# A nanobody against the small subunit of molybdopterin converting factor

A lone arginine stood among the aspartates and glutamates of the binding site on the target, the small subunit of molybdopterin converting factor from Halobacteria. The site spanned an acidic helix and its neighbouring loops.

Target sequence: MQLECVFFGPFREAVGRKTVPHETDAATIGELLLELEADYPSLAGELVAGDGAELAGDTVVTIDRRHVTQLDGLETRLTDDIVVRLVPSVYGG

Starting nanobody sequence: QLQLVESGGGLVQAGGSMRLSCAASRNIITYRMGWHRQAPGKQRELVAKIFLHGADYADSVKGRFTISRDNTKNTVYLQMNSLKVEDTAVYYCAARDYRNRETYWGQGTQVTVSS

Structure prediction before any mutation:
Amino acid sequence: MQLECVFFGPFREAVGRKTVPHETDAATIGELLLELEADYPSLAGELVAGDGAELAGDTVVTIDRRHVTQLDGLETRLTDDIVVRLVPSVYGG
Amino acid sequence: QLQLVESGGGLVQAGGSMRLSCAASRNIITYRMGWHRQAPGKQRELVAKIFLHGADYADSVKGRFTISRDNTKNTVYLQMNSLKVEDTAVYYCAARDYRNRETYWGQGTQVTVSS
Repeated sequence: MQLECVFFGPFREAVGRKTVPHETDAATIGELLLELEADYPSLAGELVAGDGAELAGDTVVTIDRRHVTQLDGLETRLTDDIVVRLVPSVYGG
Repeated sequence: QLQLVESGGGLVQAGGSMRLSCAASRNIITYRMGWHRQAPGKQRELVAKIFLHGADYADSVKGRFTISRDNTKNTVYLQMNSLKVEDTAVYYCAARDYRNRETYWGQGTQVTVSS
């Protein structure tokens, strides 16, 4: 599966660029976010809460401009060629 | 090193039920857990997978099998109902850790469905 990750504010600084094409076998947002924390250690703990079941703090994640909290949260399904935007609450705020 | 140990396999009559268990050596909350099976002479195939509370099933087992998890026991289950001879296989527990991009496998448990 191929998708695009777009990082804003402090997330962009942590990754070193705004837009990253990403190939993955992840099926859900939660799996993708855990994978991104591994790929970018500077994001560790910033995307998924410590219990593994929720977004960290007030982090906003959207798929095609829809907040995943309005969908199935971390269980939201990924599809090919989507755009995932990752916005820290302070930046989006 | 995550270790997975399957149990609950054995011989069962067609139409019967069986529950498989997979005990993990540590917390599995952030893992995608799954059951795969391999029948003689066939490739290993996905049977069911679960991340958090979201479960997916192969078409051949939908409505008959249920995957579930108990995070307090670090255990994943596969409840198999209405078993068919075609379900005969070695069943493997798998854990996908996206944080280190590793997949861990158990040793397998034999399920034999007799007609």

All structures and binding outcomes described here came from computation, and none was measured. Residues are numbered sequentially along each chain, not by an antibody scheme. Each candidate made one replacement in the baseline, the best design up to that point, and was compared with it.

## CDR1 and CDR2 at the helix and nearby loops

The first candidate changed Phe51 to Tyr in the binder's CDR2, where the ring had rested against Gly30, Glu31 and Leu34 of the target helix. It came out behind in the prediction, and Phe51 stayed. The tyrosine could not be placed reliably, so its contacts offered no explanation.

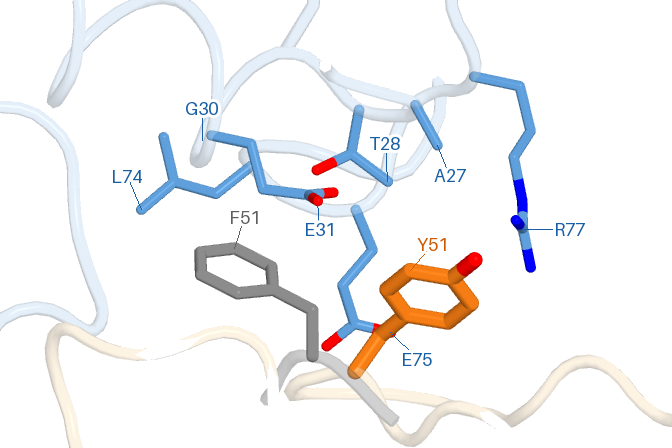
Phe51 to Tyr, overlaid on the baseline pose near target Gly30 and Glu31, with the old side chain gray, the new one orange and target residues blue. The close-ups each come from a single predicted structure, whose polar contacts are dashed; the text counts only contacts that most of the models share.

In CDR1, Thr30 to Tyr replaced a small binder residue that touched target Leu34. This candidate scored below the baseline and was set aside. Its bound arrangement was uncertain; the ring may have been too bulky for the space threonine had occupied.

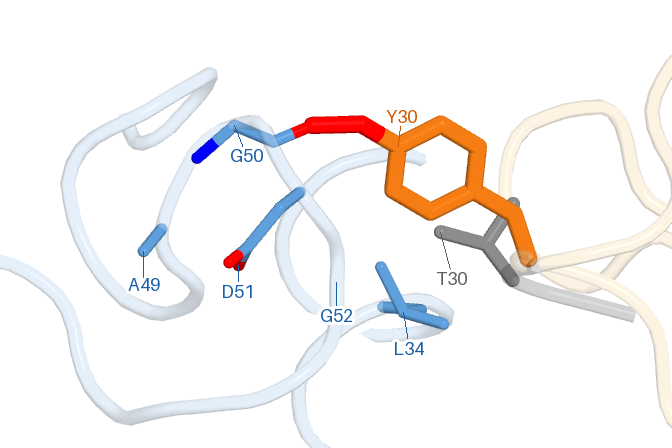
Thr30 to Tyr, with target Leu34, Asp51 and Gly52.

Gly54 to Leu added a side chain at a CDR2 position whose backbone had hydrogen-bonded to target Glu75. The modelled interface improved greatly, and Leu54 entered the baseline. The leucine lay against target Glu75 and Arg77, the site's lone arginine. Both have hydrocarbon stretches beneath their charged tips, and leucine probably covered surface that glycine had left bare.

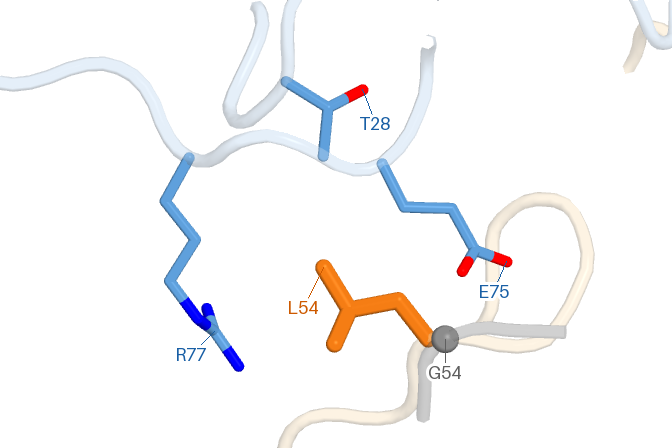
Gly54 to Leu, beside target Thr28, Glu75 and Arg77.

Phe51 to Ile exchanged the binder's ring, now touching target Thr28 as well as Gly30, Glu31 and Leu34, for a branched chain. The candidate was predicted to bind far more weakly and was dropped. No dependable pose emerged, which suggested that hydrophobicity alone was insufficient here.

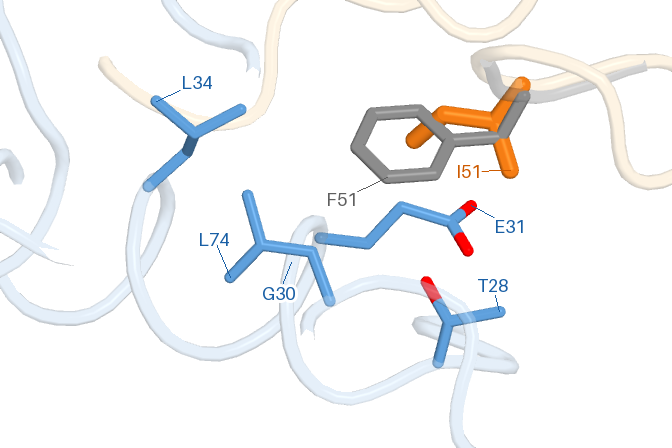
Phe51 to Ile, overlaid on the baseline pose near target Thr28, Gly30, Glu31 and Leu34.

## The helix face around target Leu34

In the binder's CDR3, Arg99 to Tyr altered a residue that leaned on target Leu34. The modelled interface deteriorated, so arginine was retained. Tyrosine touched target Glu37 instead. Losing the Leu34 contact, or a positive charge near an acidic helix, could have accounted for the decline.

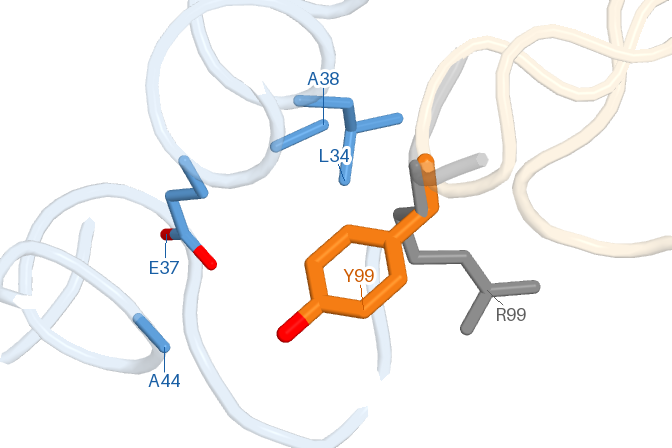
Arg99 to Tyr, with target Leu34, Glu37 and Ala38.

Phe51 to Lys put a flexible, charged chain where the binder's ring had covered target Thr28, Gly30, Glu31 and Leu34. It scored far below the baseline and was discarded. The model found no convincing placement. Any attraction to Glu31 apparently failed to make up for the missing flat surface.

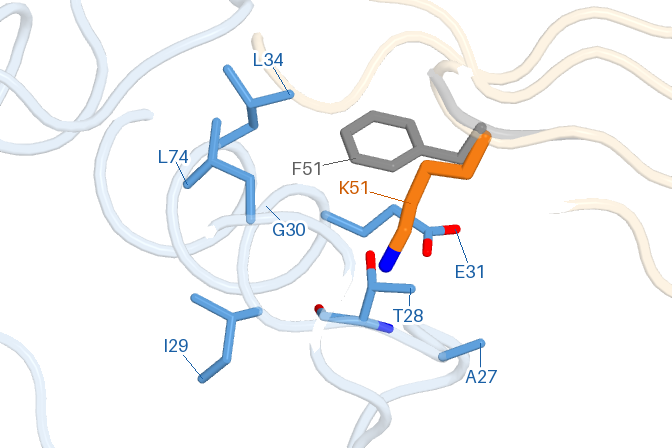
Phe51 to Lys, overlaid on the baseline pose near target Gly30, Glu31 and Leu34.

## Around target Glu75 and Glu31

Leu54 to Asp swapped the binder side chain lying on target Glu75 and Arg77 for a carboxylate. The replacement was predicted to be severely damaging, and leucine remained. The pose was unresolved. Aspartate could in principle have paired with Arg77, but repulsion from Glu75 and lost nonpolar contact likely mattered more.

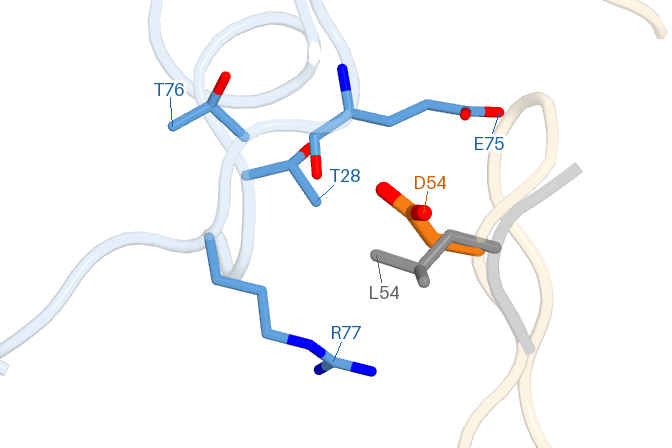
Leu54 to Asp, overlaid on the baseline pose near target Glu75 and Arg77.

Arg32 to Lys kept the charge of a CDR1 residue that only grazed target Asp25 and Glu31. The candidate came out behind in the prediction and was not kept. Lysine nevertheless formed a salt bridge with Glu31, so the contacts did not explain the result.

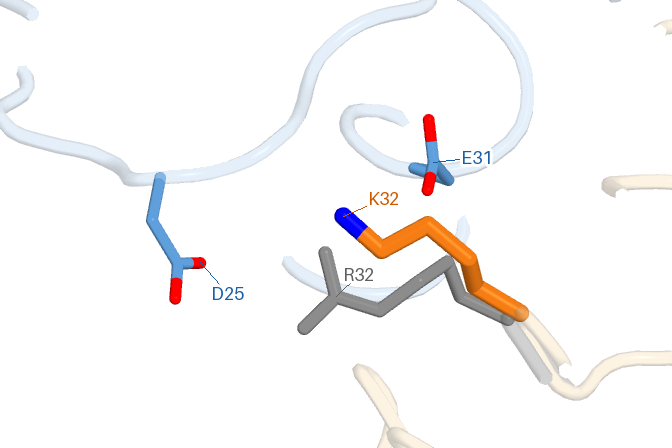
Arg32 to Lys, with target Asp25 and Glu31.

Phe51 to Asn offered a small amide to target Thr28, Gly30, Glu31 and Leu34, the patch beneath the binder's ring. Predicted binding was much weaker, and the baseline stood. Asparagine had no well-defined placement. Like isoleucine and lysine, it probably lacked the broad face needed to lie over Gly30, where the absence of a side chain exposed the backbone.

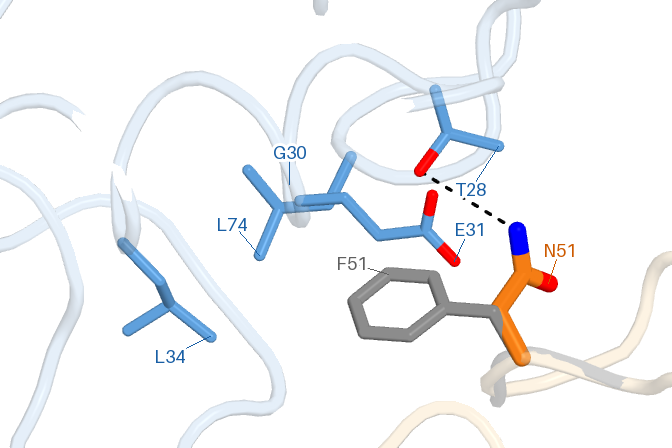
Phe51 to Asn, near target Thr28, Gly30, Glu31 and Leu34.

Leu54 to Phe enlarged the binder's hydrophobic contact with target Glu75 and Arg77. It fell far behind in the prediction, leaving Leu54 in place. The ring touched both residues and reached target Thr28, while binder Ile29 and His53 gained contacts. However, binder Asp56 lost its salt bridge to Arg77, and binder Tyr98 no longer packed against target Asp25. The larger ring may have shifted the nanobody away from more valuable interactions.

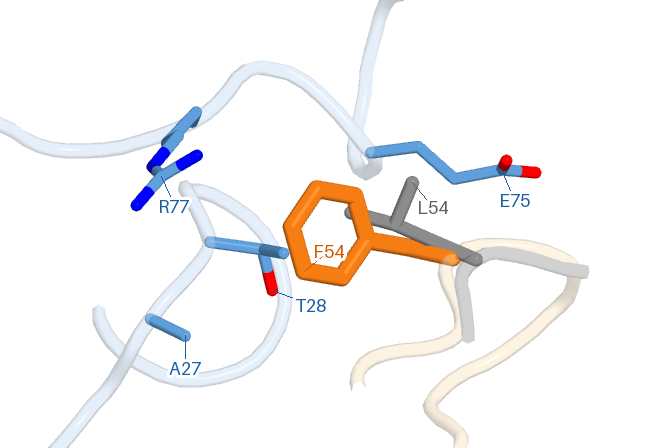
Leu54 to Phe, beside target Thr28, Glu75 and Arg77.

## The start of the helix and the preceding loop

Tyr98 to Arg replaced a CDR3 ring that hydrogen-bonded to target Asp25 and Glu31 and nestled against them, Ala26, Leu34 and Glu35. The modelled interface deteriorated sharply, and the replacement was rejected. No reliable pose was obtained. Even amid so many carboxylates, positive charge seemed a poor substitute for the ring's packing.

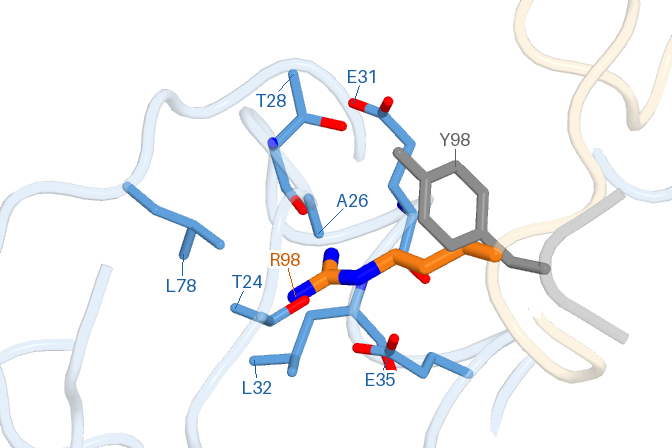
Tyr98 to Arg, overlaid on the baseline pose near target Ala26, Glu31 and Glu35.

Phe51 to Tyr was tried again, now in the binder carrying Leu54, where phenylalanine contacted target Thr28, Gly30, Glu31 and Leu34. It scored above the baseline and was carried forward. Tyrosine kept all those contacts except Leu34, and binder Ile29 came against target Gly52. Only position 54 distinguished this candidate from the first, so Leu54 may have seated CDR2 in a way that accommodated the hydroxyl.

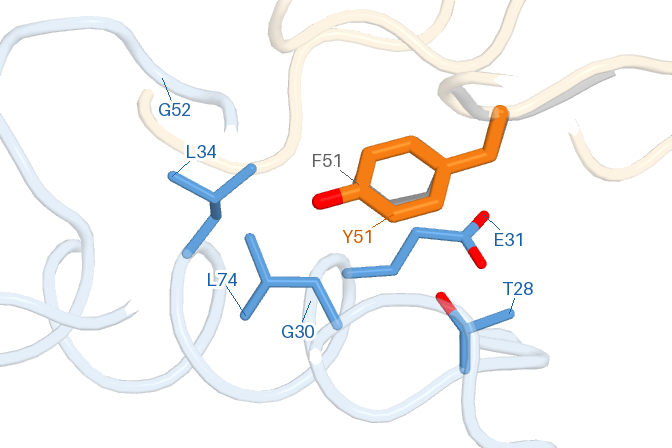
Phe51 to Tyr, with target Thr28, Gly30, Glu31 and Gly52.

## The target loops at Gly52 and Glu75

Ile29 to Gly removed the CDR1 side chain that touched target Gly52. The candidate was predicted to bind more weakly, so isoleucine stayed. Glycine made no lasting contact with the target. Binder Thr30 also parted from target Leu34, and binder Leu52 from target Ala53, suggesting that isoleucine helped hold both CDRs in position.

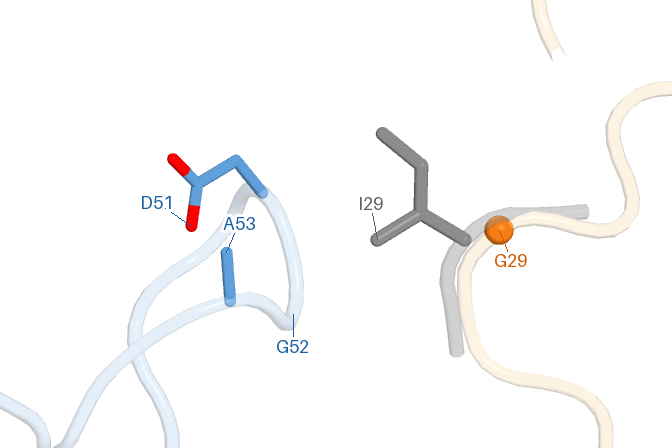
Ile29 to Gly, near target Asp51, Gly52 and Ala53.

His53 to Asn changed a CDR2 residue whose backbone hydrogen-bonded to target Glu75. The replacement was predicted to be tolerated, with no real gain, and histidine was kept. Asparagine preserved that bond, although binder Leu54 lost its own backbone bond to Glu75 and binder Arg99 lost a salt bridge with target Glu37. Those contacts appeared to carry little weight.

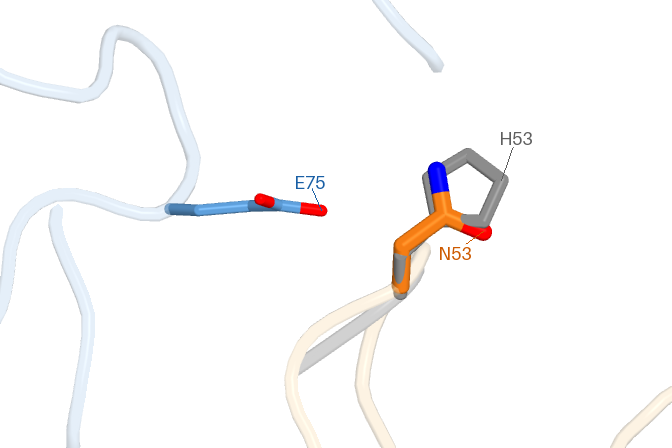
His53 to Asn, beside target Glu75.

## Contacts with target Asp25 and Glu75

Tyr98 to Phe removed the hydroxyl from a binder residue that now hydrogen-bonded to the side chain and backbone of target Asp25 and lay against Asp25, Ala26, Glu31 and Glu35. It came out ahead in the prediction and became the baseline. Phenylalanine kept the packing without the hydrogen bonds, while binder Arg32 gained a bond to the Asp25 backbone and a salt bridge with Glu31. Binder Ile29 moved from target Gly52 to Ala53, and binder Arg99 lost its bridge to target Glu37. Removing the hydroxyl may have given Arg32 better access to its acidic partners.

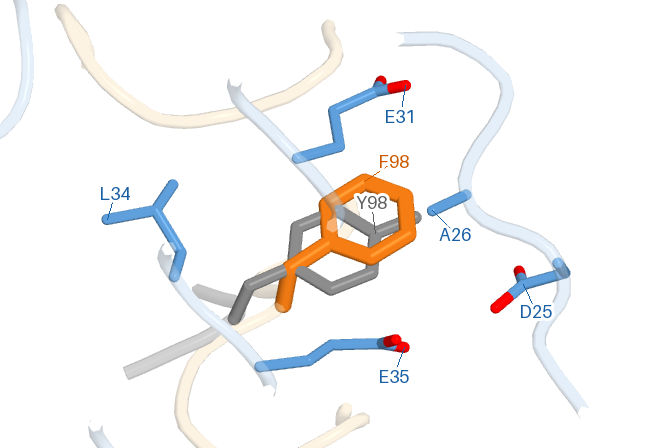
Tyr98 to Phe, with target Asp25, Ala26, Glu31 and Glu35.

His53 to Lys placed a positive charge on the binder residue whose main chain bonded to target Glu75. It scored about level with the baseline and was not adopted. The backbone bond persisted and lysine formed no salt bridge, consistent with a position where the side chain mattered little.

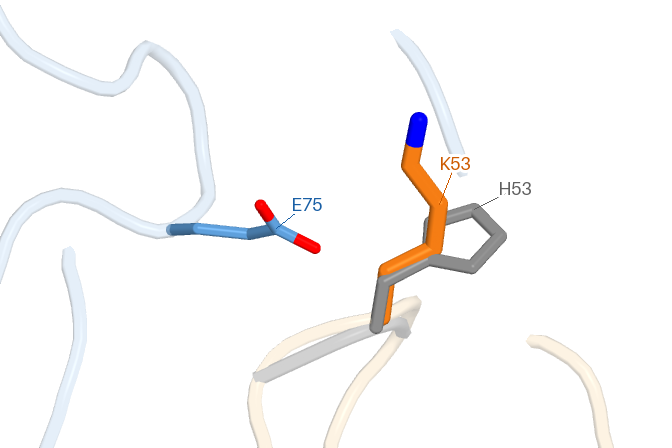
His53 to Lys, beside target Glu75.

## The whole interface

The best design carried Gly54 to Leu, Phe51 to Tyr and Tyr98 to Phe. It scored far above the starting nanobody, and its interface was modelled with confidence.

Final sequence: QLQLVESGGGLVQAGGSMRLSCAASRNIITYRMGWHRQAPGKQRELVAKIYLHLADYADSVKGRFTISRDNTKNTVYLQMNSLKVEDTAVYYCAARDFRNRETYWGQGTQVTVSS

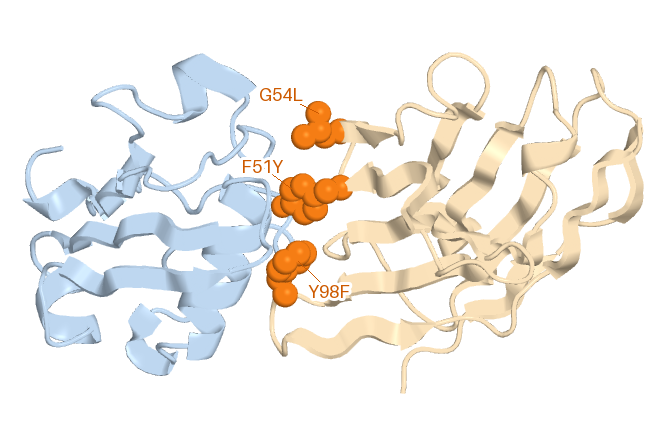
The final complex, with the target pale blue, the binder pale orange and the side chains that differ from the start as orange spheres.

The predictions favored a binder that laid well-fitted nonpolar surfaces on this acidic target. Binder position 51 needed an aromatic ring over target Thr28, Gly30 and Glu31, with tyrosine preferred only once Leu54 was present. Position 98 did best with phenylalanine against target Asp25, Ala26, Glu31 and Glu35, and position 54 with leucine against target Glu75 and Arg77.

Around these, binder Ile29, Thr30, Arg32 and Arg99 each outperformed the one alternative tried, while position 53 accepted histidine, asparagine or lysine. In the final model, binder Arg32, Arg96 and Arg101 paired with target carboxylates, and binder Asp56 with target Arg77, although positions 56, 96 and 101 were never varied.

The predictions weighed most heavily against giving up the ring at binder position 51 or 98, even for a complementary charge, and against glycine, aspartate or the bulkier phenylalanine at position 54.